The starting design was a 123-residue nanobody aimed at a bacterial anti-sigma factor antagonist, and it lay across a largely helical face of that protein, using all three CDRs and a little of the framework. The structures and binding effects described here were all calculated, with nothing measured in a lab.

Target sequence: MNIETKSEGSIHIFIVSGDVDLKSSPQLRQKLQEALKSKPSGLLIDLKACPYIDSSGIATLVEALQTLRSTNGKMAIASPSQRVKDIFEIAHLDGIFPMFPSYETAIASLK

Starting nanobody: QVQLQESGGGLVQAGGSLRLSCAASGQLSEGSIMGWFRQAPGKEREFVALIFQDVPITYYADSVQGRFTISRDNAETTVYLQMNSLKPEDTAVYYCAAILFENGESPKLYKYWGQGTQVTVSS

This is the structural model for those sequences.
């Protein structure tokens, strides 16, 4: 798994390539925790190149979302595959993670 | 292959507390998610709380946040729901659920339900 990070104002952007699972989610968690220290106004998680996420990956995103909400920030998920969307639905988390078909629509939701 | 057995339901006065238990038997995979759902008469089943087996992370529906606590026994595959400050609106059948991530060439998700336990909150 590879993670590219960048910023647009107080929005932090994470471009994830590869699966987010038990072996890879600690790396994502560490980067999210570091970004959350600055109390960003938004986090964008780009999953365009992420074919699969398991419970550890879901837990990582839930933790980040809860921390972000405590400081009134927003999260947006960009370009999840149908498989990734289905996983969120089964876990009953599709209603709490705003998901967008593109990076452009996701970044716009955070502004 | 997974069986879930809820217990701890009953009748309680508004403002009271109950603790539900969900014992899982059978083969739970690592990384399972467990949770509680509820169904009031004439309504659809709704989400209450989730807990992740491998990490100390929980998530709650807005309607129960701050009043309910989901937890698990570290030595066993038992999940609890501590319900405080109960309201008549919390009256429902409470279901335990498990979401398992099957590893292999074609990973799948399975959702299992318990039989439910009745919680009745009188005003």
């Amino acid at each position: 798994m590879n993670i590219e990070t960048k910023s647009e104002g107080s929005i932090h952007i994470f471009i994830v390539s590869g699966d987010v699972d038990l072996k890879s989610s600690p790396q994502l968690r560490q980067k999210l925790q570091e970004a959350l220290k600055s109390k960003p106004s938004g986090l964008l998680i780009d999953l365009k190149a992420c074919p699969y996420i398991d419970s550890s990956g879901i837990a990582t995103l839930v933790e980040a979302l809860q921390t972000l909400r405590s400081t009134n920030g927003k999260m947006a998920i960009a370009s999840p595959s149908q498989r990734v969307k289905d996983i969120f639905e089964i876990a009953h988390l599709d209603g709490i993670f705003p998901m967008f078909p593109s990076y452009e629509t996701a970044i716009a939701s955070l502004k | 292959q997974v069986q879930l057995q809820e217990s701890g339901g009953g009748l309680v006065q508004a403002g009271g507390s109950l603790r539900l238990s969900c014992a899982a038997s059978g083969q739970l995979s690592e990384g399972s998610i467990m949770g509680w759902f509820r169904q009031a008469p004439g309504k659809e089943r709704e989400f209450v709380a989730l807990i992740f087996q491998d990490v100390p992370i929980t998530y709650y529906a807005d309607s129960v946040q701050g009043r309910f606590t989901i937890s698990r026994d570290n030595a066993e595959t038992t999940v609890y729901l501590q319900m405080n400050s109960l309201k008549p609106e919390d009256t429902a059948v409470y279901y335990c659920a498990a979401i398992l991530f099957e590893n292999g060439e074609s990973p799948k998700l399975y959702k299992y339900w318990g039989q439910g336990t009745q919680v009745t909150v009188s005003s």

Residues are numbered sequentially along each chain, without an antibody numbering scheme. CDR1 met the target's Ser55. CDR2 covered the helix carrying target Ile58, Ala59, Val62, Glu63 and Gln66, and also reached Leu93 and Ile96. CDR3 stretched from the target's Tyr52 and Asp54 across to Arg83, Ile87, Ile90 and Ala91, while framework Phe37 rested against target His92. Every mutation below was made in the nanobody, and each variant was compared with the parent, meaning the best design up to that point.

The first variant changed phenylalanine 101 to tyrosine and proline 107 to alanine, both in CDR3. Phe101 had lain against target Asp54, Ser55, Ile58 and Ile87, while Pro107 touched Tyr52 and made a backbone hydrogen bond to Arg83. The pair was predicted to be damaging and was dropped. Tyr101 hydrogen bonded to the Ser55 backbone but left both isoleucines, and Ala107 lost the Arg83 bond. Either loss could have been responsible.

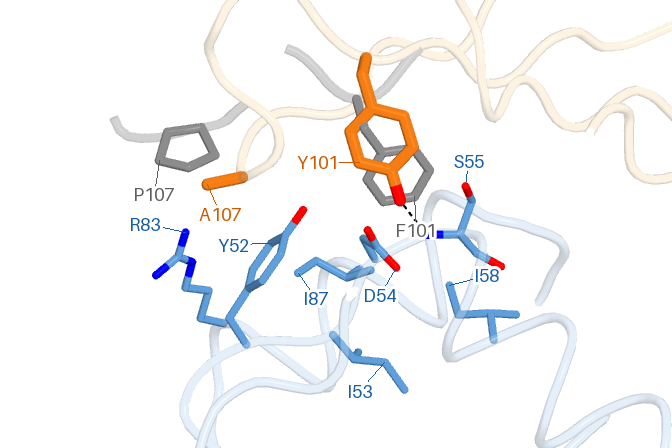
Phenylalanine 101 to tyrosine and proline 107 to alanine near target Tyr52, Ser55, Ile58, Arg83 and Ile87, with old side chains gray, new ones orange and target residues blue. In every panel, a dashed line is a polar contact in that particular model; the description keeps to bonds found in a majority of the models.

In CDR2, tyrosine 59 to methionine replaced a ring that touched target Val62 and Ile96. This was predicted to be tolerated, though with no gain the parent stayed. Methionine kept both contacts and added target Leu93, suggesting that a flexible hydrophobic chain could serve this patch about as well as a ring.

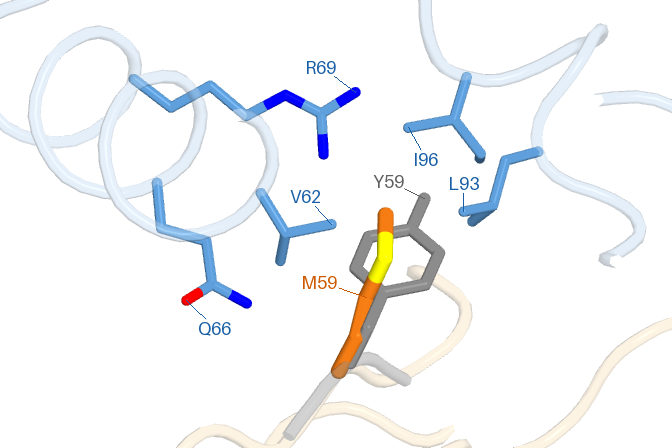
Tyrosine 59 to methionine, with target Val62, Leu93 and Ile96.

Leucine 109 to valine shortened a CDR3 side chain that sat against target Ile87 and Ile90. The prediction was advantageous, and this variant became the parent. Valine touched the same isoleucines, so the contacts alone did not explain the gain. A compact, beta-branched residue may have fitted them with less strain.

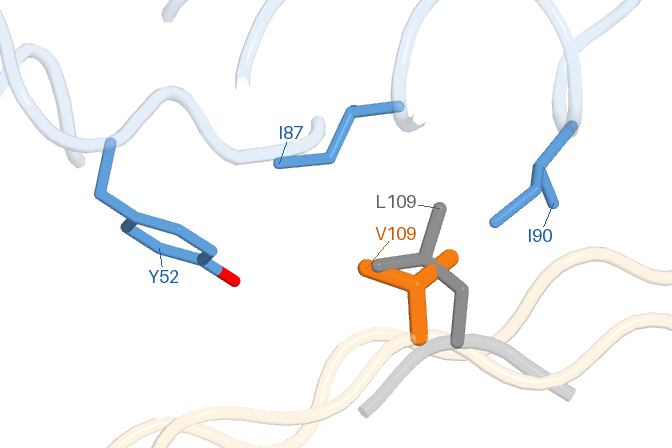
Leucine 109 to valine, beside target Ile87 and Ile90.

Next came phenylalanine 52 to valine in CDR2, where the ring had spanned target Ile58, Ala59 and Val62. It was predicted to be severely damaging. Valine reached only Ala59, and elsewhere the binder's Leu50 left target Leu93 and its Thr58 lost a backbone hydrogen bond to target Gln66. So short a side chain probably changed how the whole loop sat.

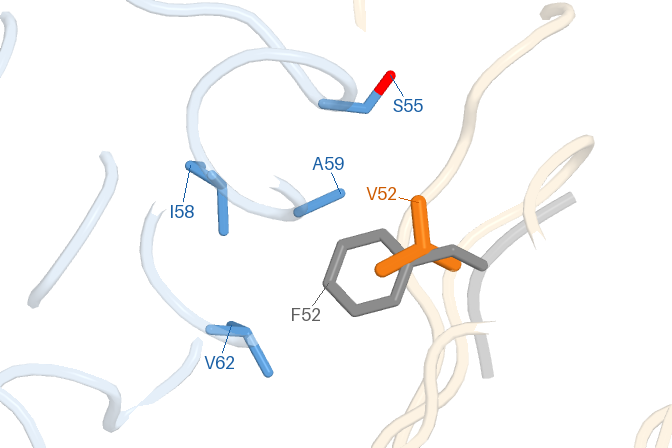
Phenylalanine 52 to valine, facing target Ile58, Ala59 and Val62.

Proline 107 to arginine was then combined with lysine 111 to isoleucine in CDR3. The proline had touched target Tyr52 and Arg83, bonding to the latter through its backbone, and the lysine had lain against and hydrogen bonded to Ile90 and His92. Together the mutations were predicted to be advantageous, and both were carried forward. Arg107 formed a salt bridge with target Asp19 and stayed against Tyr52 and Arg83, despite the latter's like charge. Ile111 kept only a contact with His92. The binder's Ser106 took over the backbone bond to Arg83, and its Gln65 gained a hydrogen bond to target Arg69. The salt bridge is a plausible source of the gain, but neither mutation was tested alone.

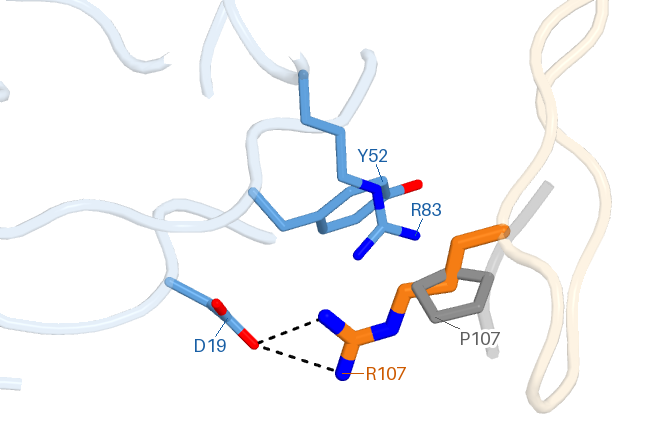
Proline 107 to arginine, among target Asp19, Tyr52 and Arg83.

Phenylalanine 52 to methionine again removed the ring lying over target Ile58, Ala59 and Val62. The change was predicted to be tolerated and was not kept. Like valine, methionine touched only Ala59, and the binder's Ile33 came off target Ser55. This time, however, the neighboring CDR2 contacts survived, perhaps because a longer hydrophobic chain supported the loop better.

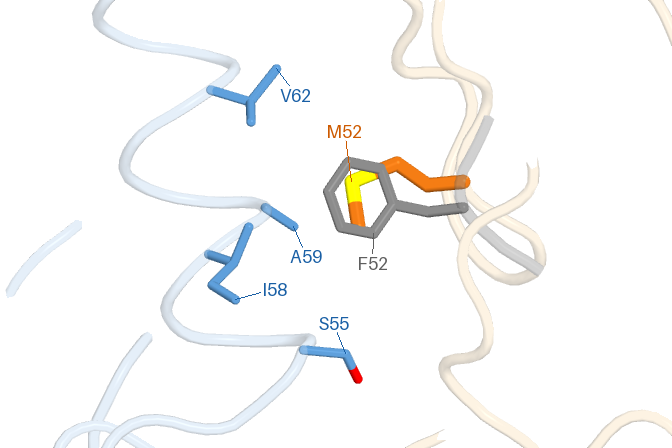
Phenylalanine 52 to methionine, with target Ile58, Ala59 and Val62.

One variant combined serine 32 to threonine in CDR1 with glutamate 102 to aspartate, asparagine 103 to glycine and isoleucine 111 to valine in CDR3. Only Ile111 had a consistent partner, target His92. Predicted binding was essentially unchanged, so the parent remained. Val111 shifted to target Ile90, Asp102 grazed Tyr52, and the other two stayed clear of the target, as might be expected of modest changes at the edge of an interface.

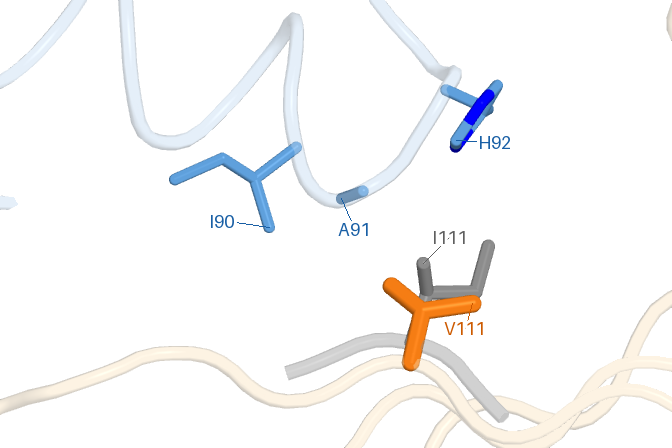
Isoleucine 111 to valine, near target Ile90, Ala91 and His92.

Serine 106 to proline and isoleucine 111 to alanine altered the CDR3 residues that bonded to target Arg83 and touched His92, respectively. These too were predicted to be tolerated, without displacing the parent. Proline preserved the Arg83 bond, which makes sense for an interaction made through the backbone carbonyl. Ala111 touched target Ile90, while the binder's Ile33 reached target Ile58 and Arg107 added a backbone bond to Arg83. Bulk at position 111 seemed dispensable.

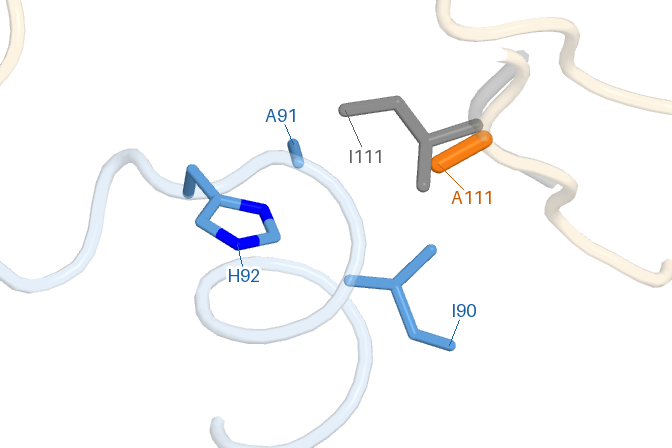
Isoleucine 111 to alanine, near target Ile90, Ala91 and His92.

Back in CDR2, phenylalanine 52 to glutamine was paired with isoleucine 57 to tryptophan. The phenylalanine had covered target Ile58, Ala59 and Val62, and the isoleucine Ala59, Val62 and Glu63. The calculations marked this pair as very damaging, and it was discarded. Gln52 only brushed target Ser55 and Ala59, Trp57 lost Glu63, and the binder's Gln65 let go of target Arg69. A polar amide is probably a poor cover for this hydrophobic surface, although the large indole may also have interfered.

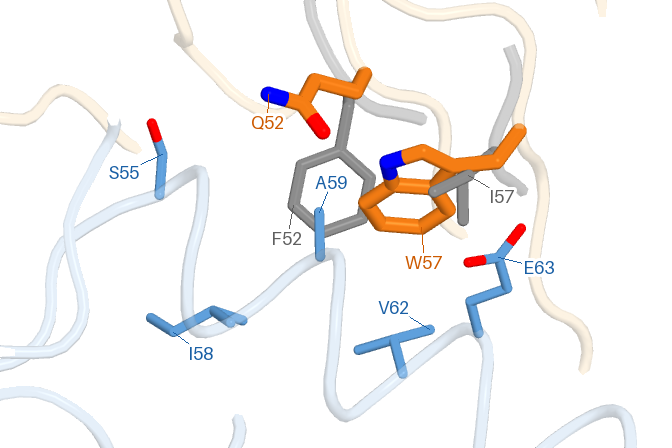
Phenylalanine 52 to glutamine and isoleucine 57 to tryptophan, along target Ile58, Ala59, Val62 and Glu63.

A broader CDR3 variant changed serine 106 to glutamate, arginine 107 to phenylalanine, valine 109 to phenylalanine and isoleucine 111 to histidine. In that order, the old residues had supplied the bond to target Arg83, the Asp19 salt bridge, the Ile87 and Ile90 contacts, and the His92 contact. The set was predicted to be heavily damaging. The bond and the bridge both disappeared, although Phe107 still met Tyr52 and Arg83, Phe109 kept its isoleucines and His111 touched Ile90. Farther away, the binder's Tyr59, Tyr60 and Asp62 all lost their hold on target Arg69. The added bulk may have tilted the nanobody, but no single mutation could be blamed.

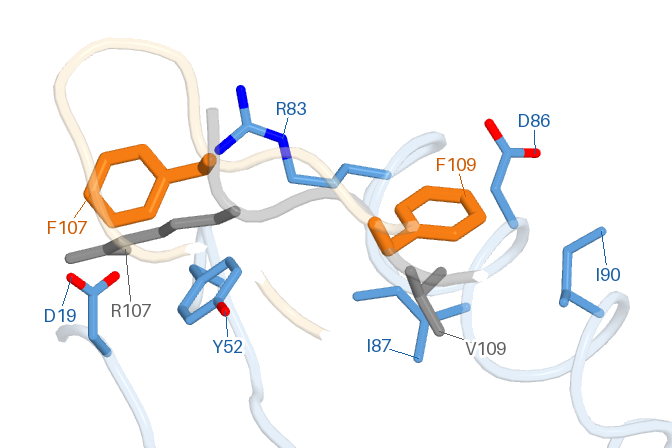
Arginine 107 to phenylalanine and valine 109 to phenylalanine, with target Asp19, Tyr52, Arg83, Ile87 and Ile90.

Phenylalanine 101 to leucine, on its own, replaced the ring that met target Asp54, Ser55, Ile58 and Ile87. The predicted effect was damaging. Leucine held the other contacts but fell short of Ile87, which suggests that the site needed reach as well as hydrophobicity.

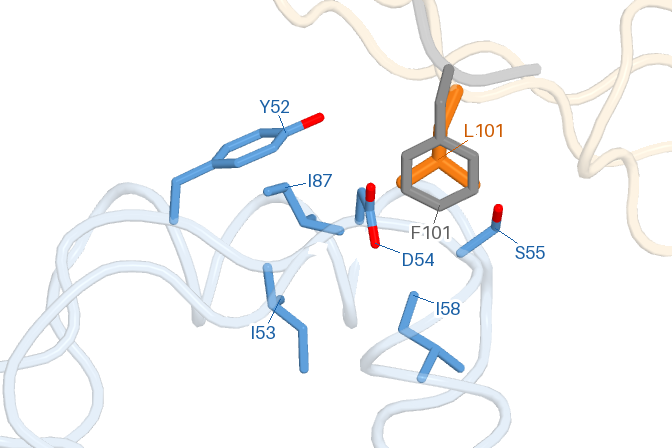
Phenylalanine 101 to leucine, with target Asp54, Ser55, Ile58 and Ile87.

Phenylalanine 101 to glutamine put an amide in place of the same ring. This was predicted to be strongly damaging, and the phenylalanine stayed. Gln101 hydrogen bonded to target Tyr52 and touched Asp54, but abandoned Ser55, Ile58 and Ile87. The binder's Gln65 also lost its bond to target Arg69. A new hydrogen bond apparently could not pay for leaving the isoleucines uncovered.

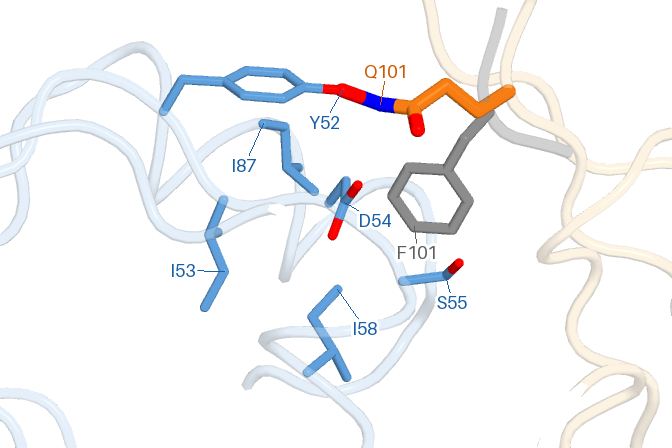
Phenylalanine 101 to glutamine, with target Tyr52, Asp54, Ile58 and Ile87.

Isoleucine 99 to threonine and isoleucine 111 to methionine changed the CDR3 residues resting on target Ala91 and His92, respectively. The combination was predicted to be tolerated and was not adopted. Threonine kept Ala91, and methionine spread over Ile90, Ala91 and His92. Wider contact brought no net benefit, though the two mutations might have offset each other.

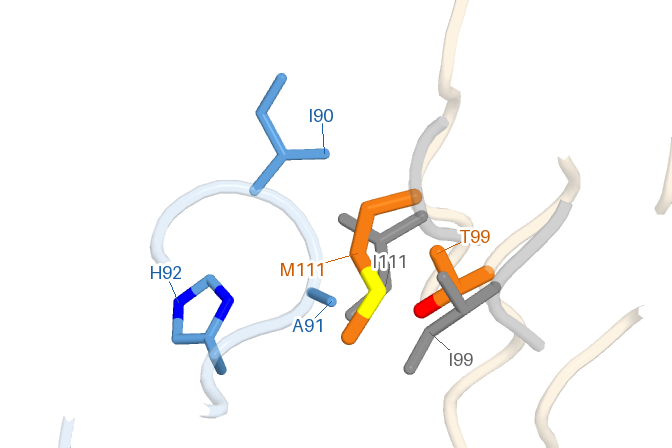
Isoleucine 111 to methionine and isoleucine 99 to threonine, near target Ile90, Ala91 and His92.

In CDR1, glycine 31 to alanine added a methyl group to a residue whose backbone hydrogen bonded to target Ser55. Predicted binding hardly moved, and the parent stood. Alanine had no lasting contact with the target, so that bond probably contributed little.

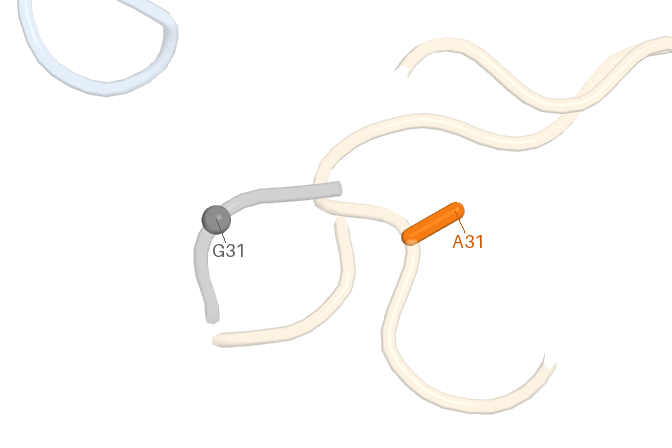
Glycine 31 to alanine, with the old binder overlaid on the new pose and no target residue near enough to draw.

Threonine 58 to histidine in CDR2 was tested with phenylalanine 101 to leucine. The threonine's backbone had bonded to target Gln66, and the ring had reached Asp54, Ser55, Ile58 and Ile87. This variant was predicted to be damaging and was set aside. His58 retained the backbone bond, but Leu101 lost both isoleucines. New contacts from the binder's Ile33 to target Ile58, and from Ile111 to Ile90 and Ala91, did not make up the difference. Since the leucine had been damaging alone, it was the likelier cause.

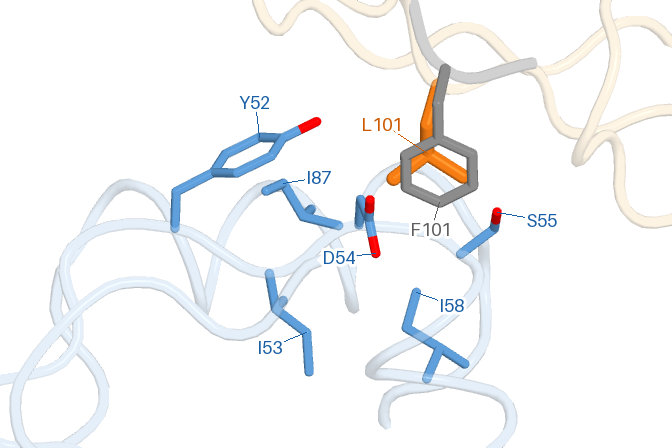
Phenylalanine 101 to leucine, near target Asp54, Ser55, Ile58 and Ile87.

Phenylalanine 101 to isoleucine came with arginine 107 to methionine, replacing the ring against target Ile58 and Ile87 and the charge paired with Asp19. The result was predicted to be severely damaging. Ile101 touched only target Asp54 and Ser55, while Met107 kept Tyr52 and Arg83 but could form no salt bridge. The binder's Glu102 gained a backbone bond to Tyr52, evidently too little to offset losses at both positions.

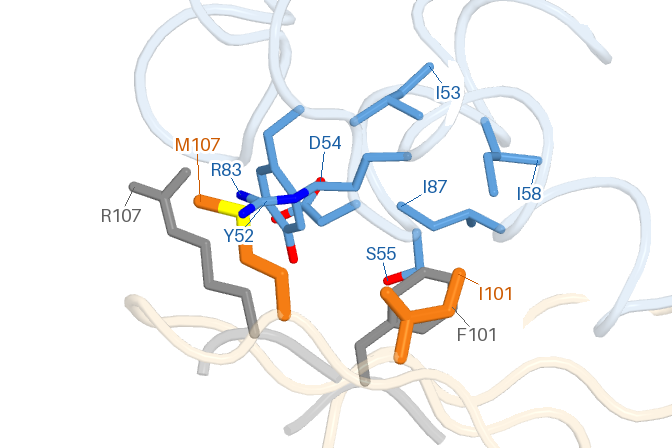
Phenylalanine 101 to isoleucine and arginine 107 to methionine, with target Tyr52, Ile58, Arg83 and Ile87.

Another variant spanned all three CDRs, with glycine 31 to leucine, isoleucine 57 to leucine, asparagine 103 to glycine and serine 106 to proline. Gly31 and Ser106 had made backbone bonds to target Ser55 and Arg83, Ile57 had touched Ala59, Val62 and Glu63, and Asn103 had no regular partner. The set was predicted to be advantageous and became the new parent. Leu57 and Pro106 kept their predecessors' contacts, while Leu31 and Gly103 sat off the target, so the contacts offered no clear explanation. Proline may have stiffened the loop, or leucine fitted the helix better, but the mutations at 103 and 106 had each appeared earlier in variants that were merely tolerated.

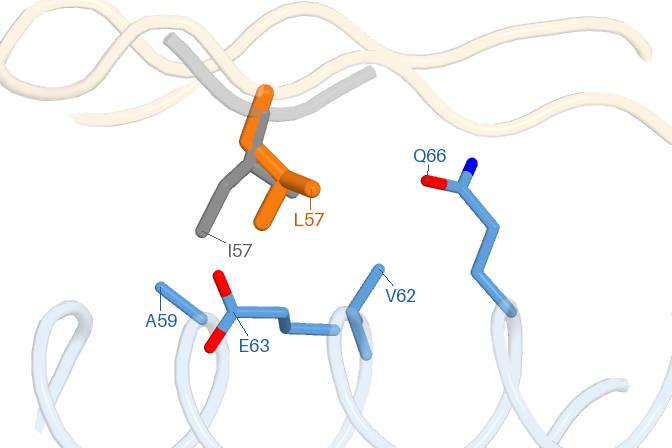
Isoleucine 57 to leucine, against target Ala59, Val62 and Glu63.

Serine 32 to leucine was then joined with phenylalanine 101 to glycine. In this parent, Ser32 hydrogen bonded to target Ser55, and Phe101 still met Asp54, Ser55, Ile58 and Ile87. The prediction was very damaging, and neither mutation was kept. Leu32 touched Ser55 without the bond, and Gly101 lost contact altogether. The binder's Pro106 also released target Arg83, and Ile111 left His92. Removing the ring probably unsettled much of CDR3, although the leucine may have contributed.

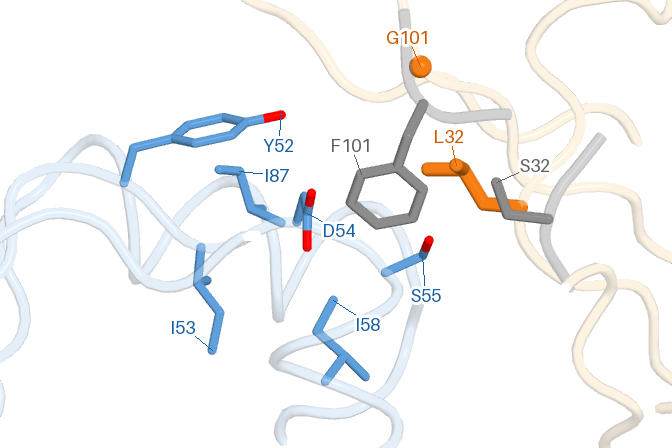
Phenylalanine 101 to glycine and serine 32 to leucine, with target Asp54, Ser55, Ile58 and Ile87.

The best design overall therefore carried Leu31, Leu57, Gly103, Pro106, Arg107, Val109 and Ile111. It was predicted to bind far better than the starting nanobody, and its interface was modelled with confidence.

Final nanobody: QVQLQESGGGLVQAGGSLRLSCAASGQLSELSIMGWFRQAPGKEREFVALIFQDVPLTYYADSVQGRFTISRDNAETTVYLQMNSLKPEDTAVYYCAAILFEGGEPRKVYIYWGQGTQVTVSS

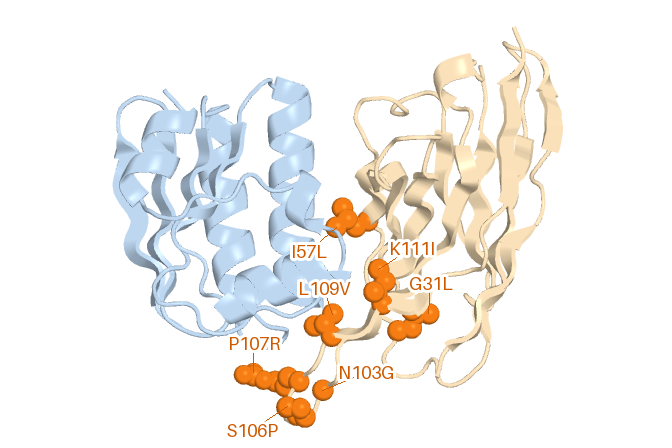
The whole final complex, with the target pale blue, the binder pale orange and side chains that differ from the start shown as orange spheres.

For this target, the predictions favor a hydrophobic center with polar contacts around it. The clearest preference is for phenylalanine at binder position 101, bridging target Ile58 and Ile87: every variant that replaced it lost Ile87 and was predicted to be damaging. Binder position 52 favors phenylalanine or methionine over the Ala59 helix, and position 109 favors valine over leucine against Ile87 and Ile90. Leu57, Tyr59, Leu50 and framework Phe47 cover the rest of the patch around target Val62, Leu93 and Ile96, while Phe37 and Trp113 meet target His92.

At the rim, the favored arrangement has Arg107 paired with target Asp19, the backbones of binder residues 106 and 58 bonded to Arg83 and Gln66, and the binder's Tyr59, Tyr60 and Asp62 holding Arg69. Binder positions 31, 103 and 111 look permissive. The predictions argue against shrinking position 101 or making it polar, against valine at position 52 and, less firmly because the mutations came in groups, against glutamine at 52, large aromatics at 57 or 109, and giving up the charge at 107.